Designing a nanobody against a cysteine-rich protein from a Leptospiraceae bacterium

The target was a Cys-rich protein from a Leptospiraceae bacterium, or possibly one domain of it: MKVSHKAPIRISLFWIWLLTGILSLSCETFRENPELGPCKRGCVEEQNICMLQATSSAEIDLCKESLAKCILRCEREFP

The starting binder was a nanobody (VHH): DVQLVESGGGLVQPGGSLRLSCAASESISRFRIMAWYRQGPGEQRELVAVIFSMDITAYADSVKGRFTISRDNAKNMVYLLMSNLRPEDTAVYYCNRLGRTPWGQGTQVTVSS

Here is the predicted structure of the unmutated complex.
């Protein structure tokens, strides 16, 4: 037997609880060292400079590798 | 215009080592990205190594594990330490601000048996 379009309160509350839980987890677990954001933005700026000058796929790969290393360095320096 | 002067090239046997130097006419601490390029006979100039702010480095696959780029901002110097050199590393090596003109004269590296 299928339930009507107006589902019982139990079904509606289930979805509300899922959404509430997701939002709460996102808000409560996020803390960022104030220096981490600026560090990562510097990494992205340097990749943009690198990409503007790259003329081959090999050079593009170097730019991308350097960004990945830069981001990891930021996360180690400003946990 | 920043002038970059490459030096330290020469003739070496396979397996040998060289350290290339790049002297800048201005403080290189303002230049976030510095690079070494090379151009073999009849070839196009290719990026060999790059150094970013925070001294993050990356290398072409052909030189990984053999070459090391570094810089000394206090001396306005960029270096390329080349180890375990091979005949295919023979080229004119250029230091540059990631492909910007003008280019220096470069320094010749010749690896021959």
């Amino acid at each position: 037997m299928k339930v009507s379009h107006k589902a019982p309160i139990r079904i509606s509350l289930f979805w509300i609880w899922l959404l509430t839980g997701i939002l709460s987890l996102s808000c409560e677990t996020f803390r960022e060292n104030p220096e981490l954001g600026p560090c990562k933005r510097g990494c992205v700026e340097e990749q943009n400079i690198c990409m503007l000058q790259a003329t081959s796929s090999a050079e593009i790969d170097l730019c991308k590798e350097s960004l990945a290393k830069c981001i990891l360095r930021c996360e180690r320096e400003f946990p | 215009d920043v002038q970059l002067v490459e030096s330290g090239g020469g003739l070496v046997q396979p397996g040998g080592s060289l350290r290339l130097s790049c002297a800048a006419s201005e403080s290189i601490s303002r230049f976030r990205i510095m690079a070494w390029y090379r151009q073999g006979p009849g070839e196009q100039r290719e990026l060999v190594a790059v150094i970013f702010s925070m001294d993050i480095t990356a290398y072409a696959d052909s030189v990984k594990g053999r070459f090391t780029i570094s810089r000394d901002n206090a001396k306005n110097m960029v270096y390329l330490l080349m180890s375990n050199l091979r005949p295919e590393d023979t080229a004119v090596y250029y230091c540059n601000r990631l492909g910007r003109t003008p280019w220096g004269q470069g320094t010749q590296v010749t690896v021959s048996s």

The site was largely helical, with the target's Ile49, Leu62 and several cysteines offering nonpolar surface among charged side chains such as Glu46, Glu65, Lys69 and Arg73. The binder met it mainly through CDR2, with help from CDR1, CDR3 and the framework. Residue numbers run sequentially along each chain and follow no antibody scheme.

All structures and outcomes here were predicted by a model, and none was measured in an experiment. Each design was made from, and compared with, the best one so far, called the template. Changes always refer to the binder.

The first design carried Ser53Ala in CDR2, where serine had hydrogen-bonded to the target's Glu46 through both backbone and side chain. The change was expected to reduce affinity. The binder could not be placed reliably on the target, but alanine has no hydroxyl, so losing the side-chain bond was the likely cost.

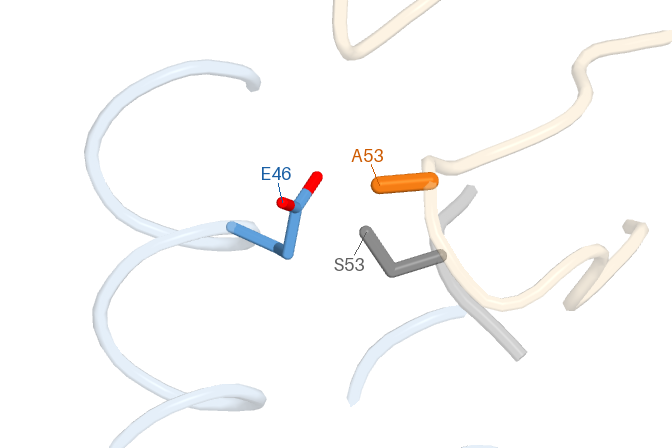
Ser53Ala beside the target's Glu46, with the old side chain in gray, the new one in orange and the target in blue. Throughout, dashed lines are the polar contacts of just the one model drawn; the discussion ignores those that don't recur across predictions.

Arg32Tyr + Ile56Trp put aromatic rings into CDR1 and CDR2. Arg32 had formed a salt bridge with the target's Glu45 and rested against Glu46, while Ile56 had nestled among the target's Ser66, Lys69, Cys70 and Arg73. A large reduction in affinity was expected, and no trustworthy complex emerged. The lost charge, the bulk of tryptophan or both could have been responsible.

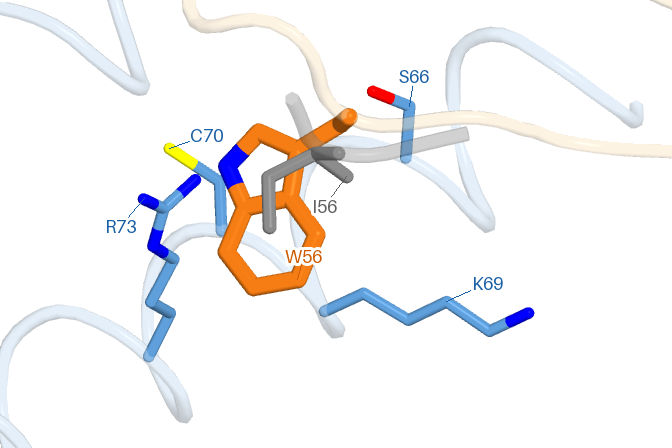
Ile56Trp among the target's Ser66, Lys69, Cys70 and Arg73.

In Arg32Tyr + Leu98Pro, the same arginine was replaced along with a CDR3 leucine that had lain against the target's Cys50 and Gln53. This pair was expected to reduce affinity sharply. Its binding geometry was uncertain. Proline may have distorted the loop, though its effect could not be separated from that of the tyrosine.

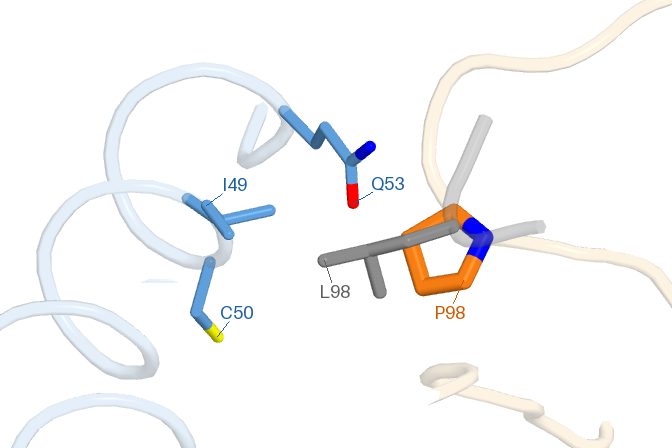
Leu98Pro near the target's Ile49, Cys50 and Gln53.

Next came Ser53Arg + Leu98His, replacing the serine bonded to the target's Glu46 and the leucine beside its Cys50 and Gln53. The prediction was reduced affinity. His98 kept the leucine's contacts. Arg53 retained the backbone bond to the target's Glu46, formed a salt bridge with it, hydrogen-bonded to the backbone of Cys39 and pressed against Gly42, Glu46 and Cys70. These added contacts did not explain the loss, although confining a long, charged side chain may have cost more than it returned.

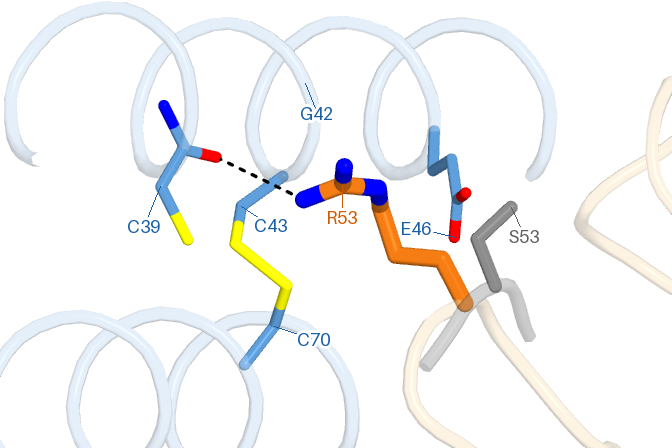
Ser53Arg with the target's Cys39, Gly42, Cys43, Glu46 and Cys70.

Leu98His was then made alone, again beside the target's Cys50 and Gln53. It was expected to leave affinity about unchanged. Histidine preserved those contacts, while the binder's Arg32 gained contact with the target's Ile49 and the binder's Ile33 lost contact with the target's Glu46. Since histidine was tolerated, Ser53Arg was the probable cause of the previous loss. The starting design remained the template.

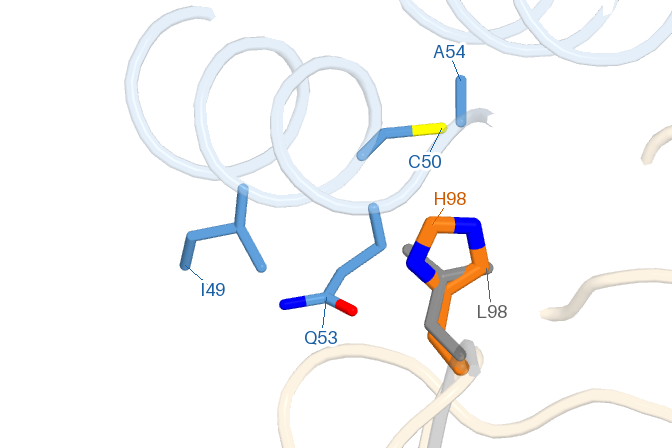
Leu98His near the target's Ile49, Cys50, Gln53 and Ala54.

Ser53Asn + Leu98Ile made milder changes to the serine that held the target's Glu46 and the leucine that met its Cys50 and Gln53. The design was expected to reduce affinity. Asn53 only grazed the target's Glu46, without hydrogen bonds, and Ile98 lay against the target's Ile49 and Gln53. The missing bonds offered a plausible reason, but the isoleucine may also have contributed.

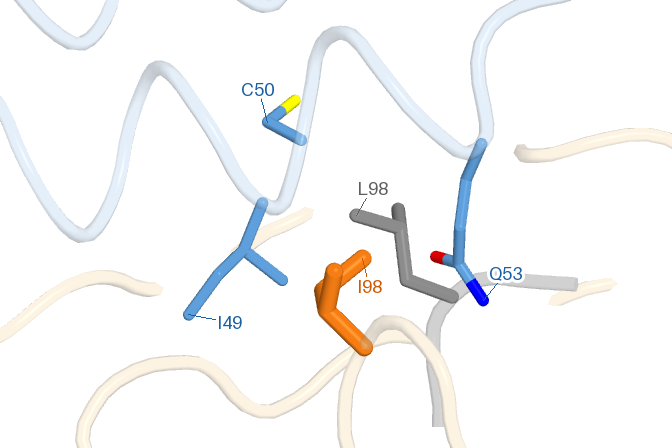
Leu98Ile beside the target's Ile49, Cys50 and Gln53.

Met54Asp altered a CDR2 methionine that had leaned on the target's Cys39 and Arg73, with a backbone hydrogen bond to the latter. Affinity was expected to be greatly reduced, and the complex could not be modelled with confidence. An acid near an arginine can look attractive, but this spot probably needed the long nonpolar reach of methionine.

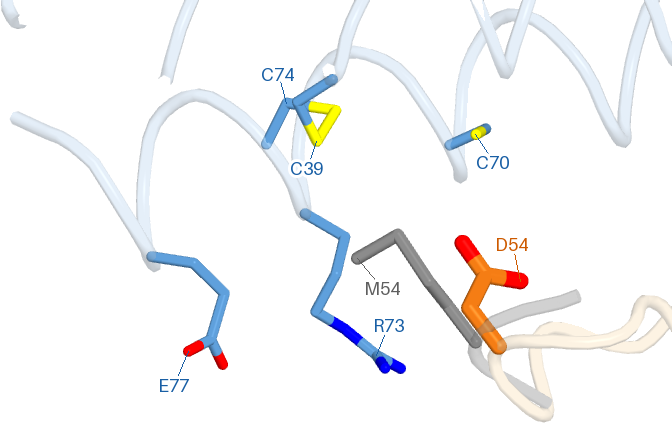
Met54Asp laid onto the template's pose, with the target's Cys39, Cys70, Arg73, Cys74 and Glu77.

Tyr59Asn changed a CDR2 residue that had only brushed the target's Leu62. It was expected to reduce affinity. Asn59 made faint contact with the target's Leu62 and Glu65, and the binder's Ala58 gained contact with that glutamate. The contacts gave no clear explanation; perhaps a longer side chain helped support the binder's own structure.

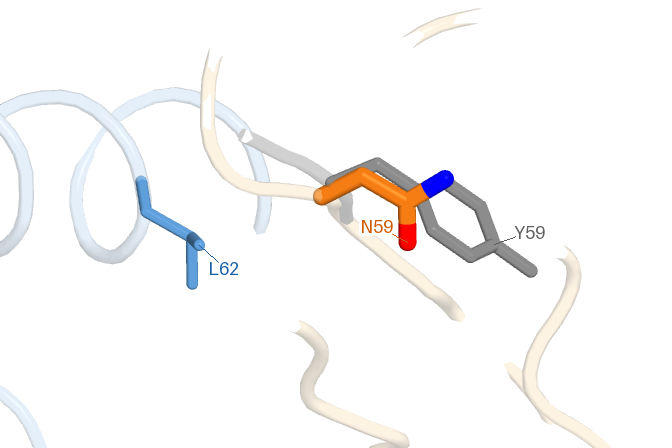
Tyr59Asn beside the target's Leu62.

With Ile56Phe, a single change enlarged the residue lodged among the target's Ser66, Lys69, Cys70 and Arg73. The expected result was a steep reduction in affinity, with no dependable placement of the binder. Together with the earlier tryptophan design, this suggested a space that suited a compact aliphatic group and had little room for a rigid ring.

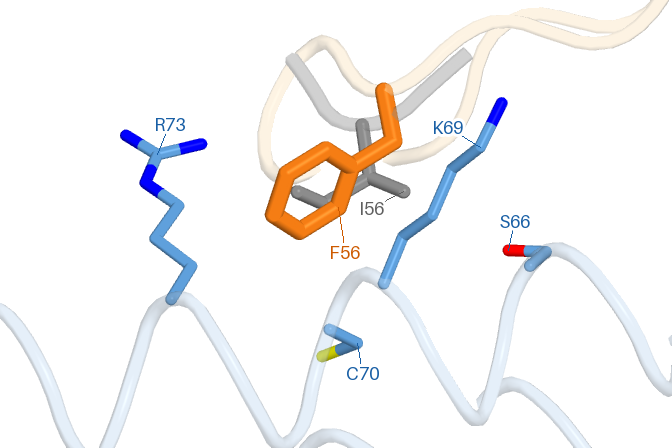
Ile56Phe among the target's Ser66, Lys69, Cys70 and Arg73.

Phe52Glu + Arg100Tyr followed. In CDR2, Phe52 had covered the target's Glu46, Cys50 and Ser66, whereas Arg100 in CDR3 had scarcely reached the target's Gln53. The pair was expected to reduce affinity severely. No reliable contacts could be read. Trading a hydrophobic ring for an acid next to the target's Glu46 seemed the likelier problem, though neither change was tested alone.

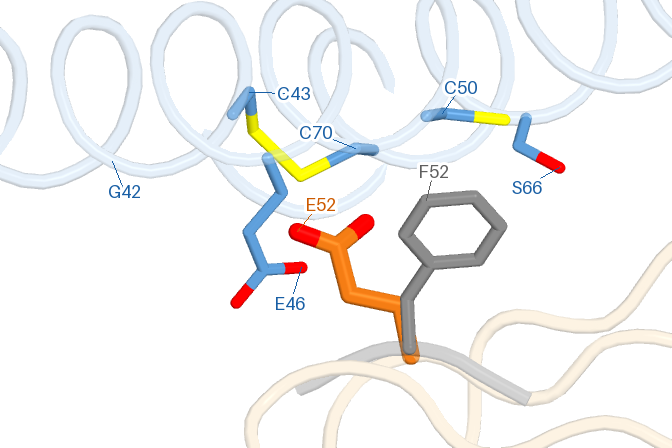
Phe52Glu laid onto the template's pose, with target residues including Glu46, Cys50, Ser66 and Cys70.

Ser53Asp returned to the serine that hydrogen-bonded to the target's Glu46. Here a large reduction in affinity was expected, and the binder's position was left unresolved. Aspartate normally cannot donate a side-chain hydrogen bond, and it probably repelled the glutamate as well, which would explain why it fared worse than alanine.

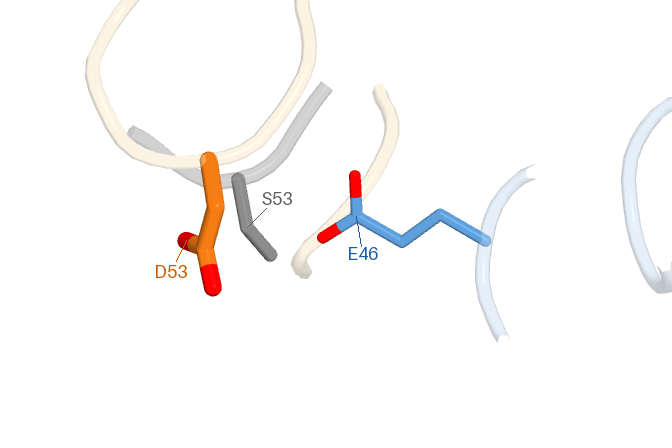
Ser53Asp beside the target's Glu46.

Gly99Arg added a side chain in CDR3, where glycine had made only glancing contact with the target's Gln53. This change was expected to enhance affinity. On the target, the arginine hydrogen-bonded to the backbone of Gln53 and to the loop residue Thr55, lay against both, and formed a salt bridge with Glu59. It probably helped by reaching new polar partners without giving up an existing side chain. This design became the template.

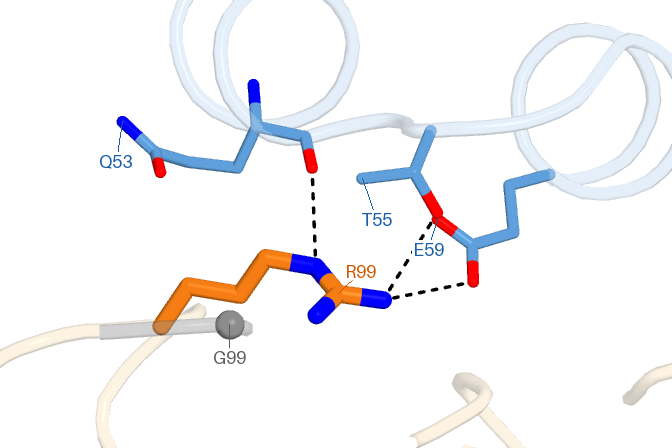
Gly99Arg with the target's Gln53, Thr55 and Glu59.

Ala58Val + Leu98Gly was built on that template, in which Ala58 of CDR2 touched the target's Leu62, and Leu98 touched the target's Ile49, Cys50 and Gln53. The combination was expected to reduce affinity. Val58 spread across the target's Leu62, Glu65 and Ser66, while Gly98 made only a backbone hydrogen bond to the target's Gln53. Among other shifts, the binder's Arg99 lost its bond and packing with that glutamine, and the binder's Ile56 lost the target's Ser66. Glycine may have removed useful surface and loosened CDR3, although the effects were not isolated.

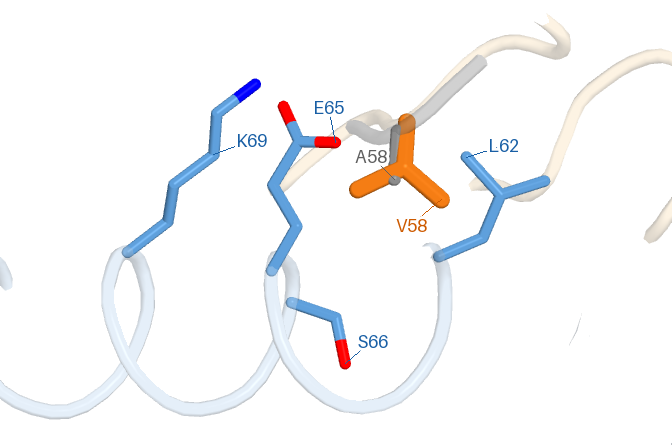
Ala58Val near the target's Leu62, Glu65, Ser66 and Lys69.

Arg32His + Arg99Ile replaced two arginines. In the template, the first formed salt bridges with the target's Glu45 and Glu46, and the second engaged its Gln53, Thr55 and Glu59. Predicted affinity was strongly reduced, and no convincing complex was found. Removing positive charge opposite acidic residues was a likely cause, and isoleucine could not supply arginine's side-chain hydrogen bonds.

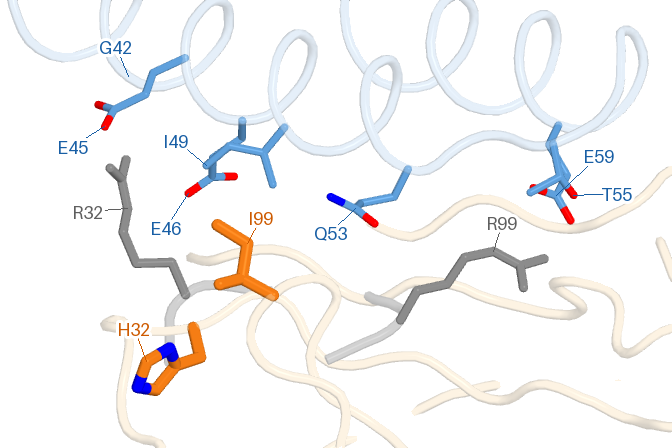
Arg32His + Arg99Ile laid onto the template's pose, with target residues including Glu45, Glu46, Gln53, Thr55 and Glu59.

Phe52Ser + Arg99Tyr exchanged the ring lying over the target's Glu46, Cys50 and Ser66 and the arginine reaching its Gln53, Thr55 and Glu59. The design was expected to reduce affinity by a wide margin. Its docking was too uncertain to interpret. Serine presumably left a gap and tyrosine could not form the salt bridge, so either change might have done the damage.

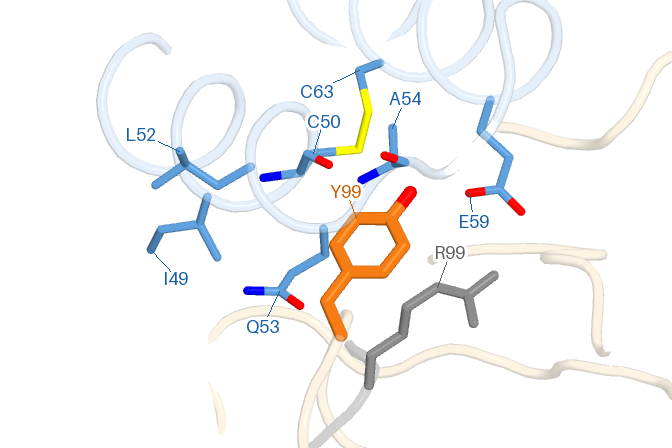
Arg99Tyr laid onto the template's pose, with target residues including Leu52, Gln53, Ala54 and Glu59.

Val50Ile + Ser53Tyr enlarged two CDR2 residues, the valine resting on the target's Leu62 and the serine bonded to its Glu46. Reduced affinity was expected. Ile50 only skimmed the target's Cys50 and Ser66. Tyr53 lay against the target's Cys39, Gly42, Cys43, Glu46 and Cys70, but made no hydrogen bonds. The binder's Met54 gained the target's Glu77, while the binder's Ala58 lost the target's Leu62. Broader contact apparently did not make up for the lost bonds and the lost packing on that leucine.

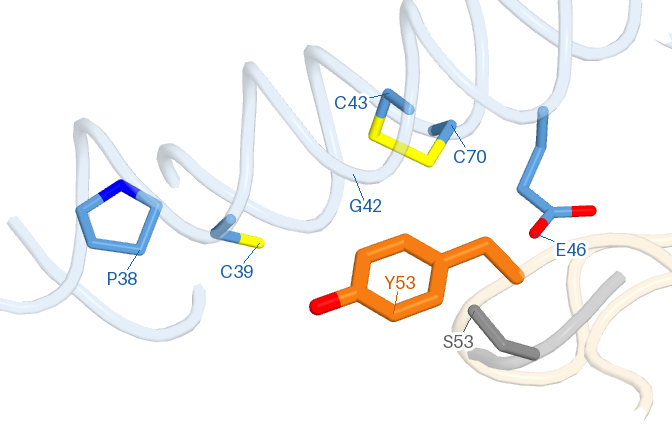
Ser53Tyr with the target's Pro38, Cys39, Gly42, Cys43, Glu46 and Cys70.

Arg32Lys + Ala58Val changed the arginine paired with the target's Glu45 and Glu46 and the alanine touching its Leu62. Together they were expected to enhance affinity. Lys32 made no salt bridges and hardly reached the target's Glu46, while Val58 covered the target's Leu62, Glu65 and Ser66. The binder's Arg99 stopped packing against the target's Gln53 but kept its hydrogen bonds. Fuller packing by valine was a plausible benefit, though neither change could be credited alone. Both joined Gly99Arg in the new template.

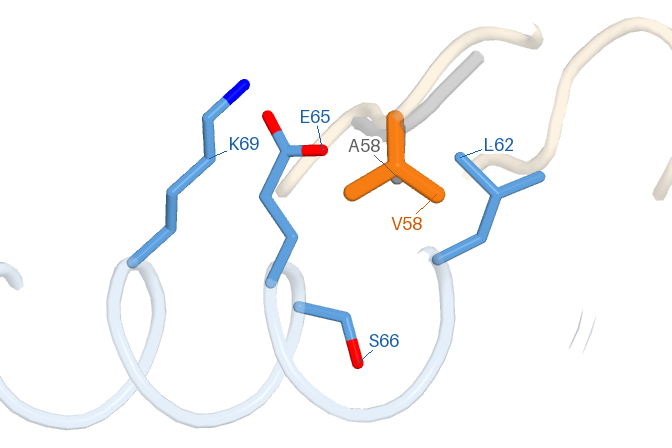
Ala58Val beside the target's Leu62, Glu65, Ser66 and Lys69.

Tyr59Arg revisited the tyrosine at the fringe of the target's Leu62. Affinity was expected to stay much the same, and the template was kept. Arginine made equally slight contact with that leucine. Its length may have preserved something that asparagine could not, but the interface did not show what.

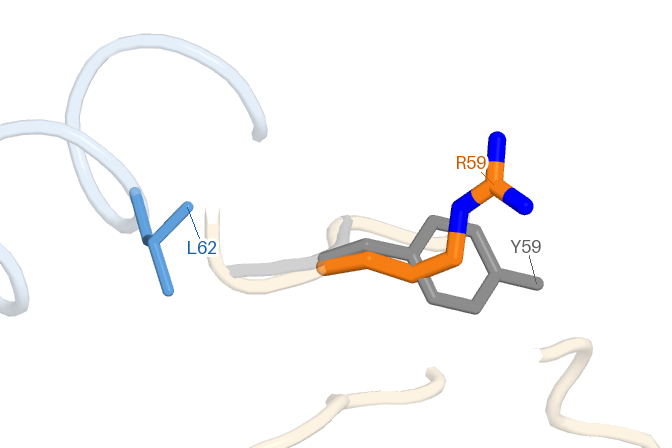
Tyr59Arg beside the target's Leu62.

Phe52Pro + Val58Ala replaced the ring on the target's Glu46, Cys50 and Ser66 and the valine on its Leu62, Glu65 and Ser66. This was expected to reduce affinity greatly, and no credible binding arrangement resulted. Alanine at position 58 had been compatible with earlier templates, so suspicion fell mainly on proline, which removed the aromatic surface and constrained the CDR2 backbone.

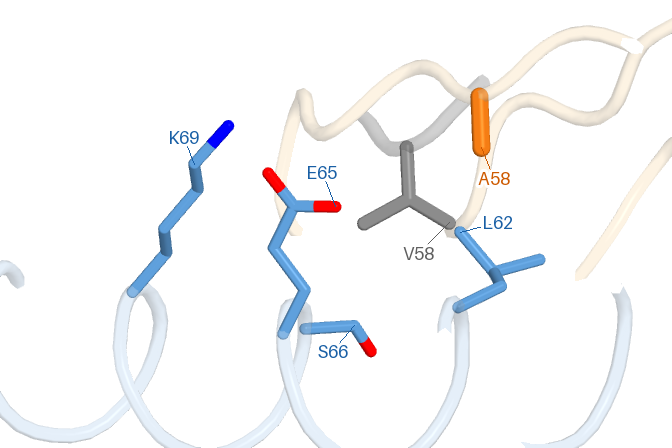
Val58Ala near the target's Leu62, Glu65, Ser66 and Lys69.

The best design overall was Arg32Lys + Ala58Val + Gly99Arg: DVQLVESGGGLVQPGGSLRLSCAASESISRFKIMAWYRQGPGEQRELVAVIFSMDITVYADSVKGRFTISRDNAKNMVYLLMSNLRPEDTAVYYCNRLRRTPWGQGTQVTVSS

Its interface was modelled with confidence, and its changes together were expected to enhance affinity greatly over the starting nanobody.

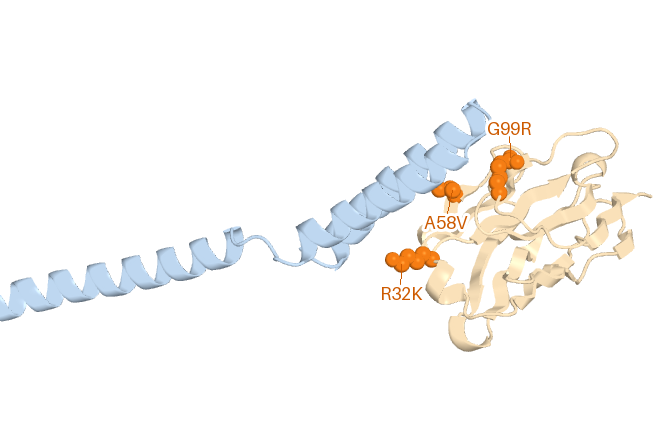
The whole final complex, with the target in pale blue, the binder in pale orange and the side chains from Arg32Lys + Ala58Val + Gly99Arg as orange spheres.

The predictions favored a binder that kept its CDR2 core. That meant an aromatic Phe52 over the target's Glu46, Cys50 and Ser66, a small hydrogen-bonding Ser53 at the target's Glu46, a long nonpolar Met54 against the target's Cys39 and Arg73, and a compact Ile56 beside the target's Lys69, Cys70 and Arg73. The binder's Ile33, Leu47, Thr57 and Lys64 also made contacts but were never varied.

Around that core, the predictions favored arginine at binder position 99, reaching the target's Gln53, Thr55 and Glu59, and valine at binder position 58 together with lysine at 32. Position 98 accepted leucine or histidine, and position 59 accepted tyrosine or arginine but fared worse with asparagine. The predictions argued against acids at 53 or 54, aromatic rings at 56 and every tested replacement of Ser53, even those that added contacts. On the less direct evidence of paired changes, they also argued against replacing Phe52 or Arg99, removing the positive charge at 32, or putting proline or glycine at 98.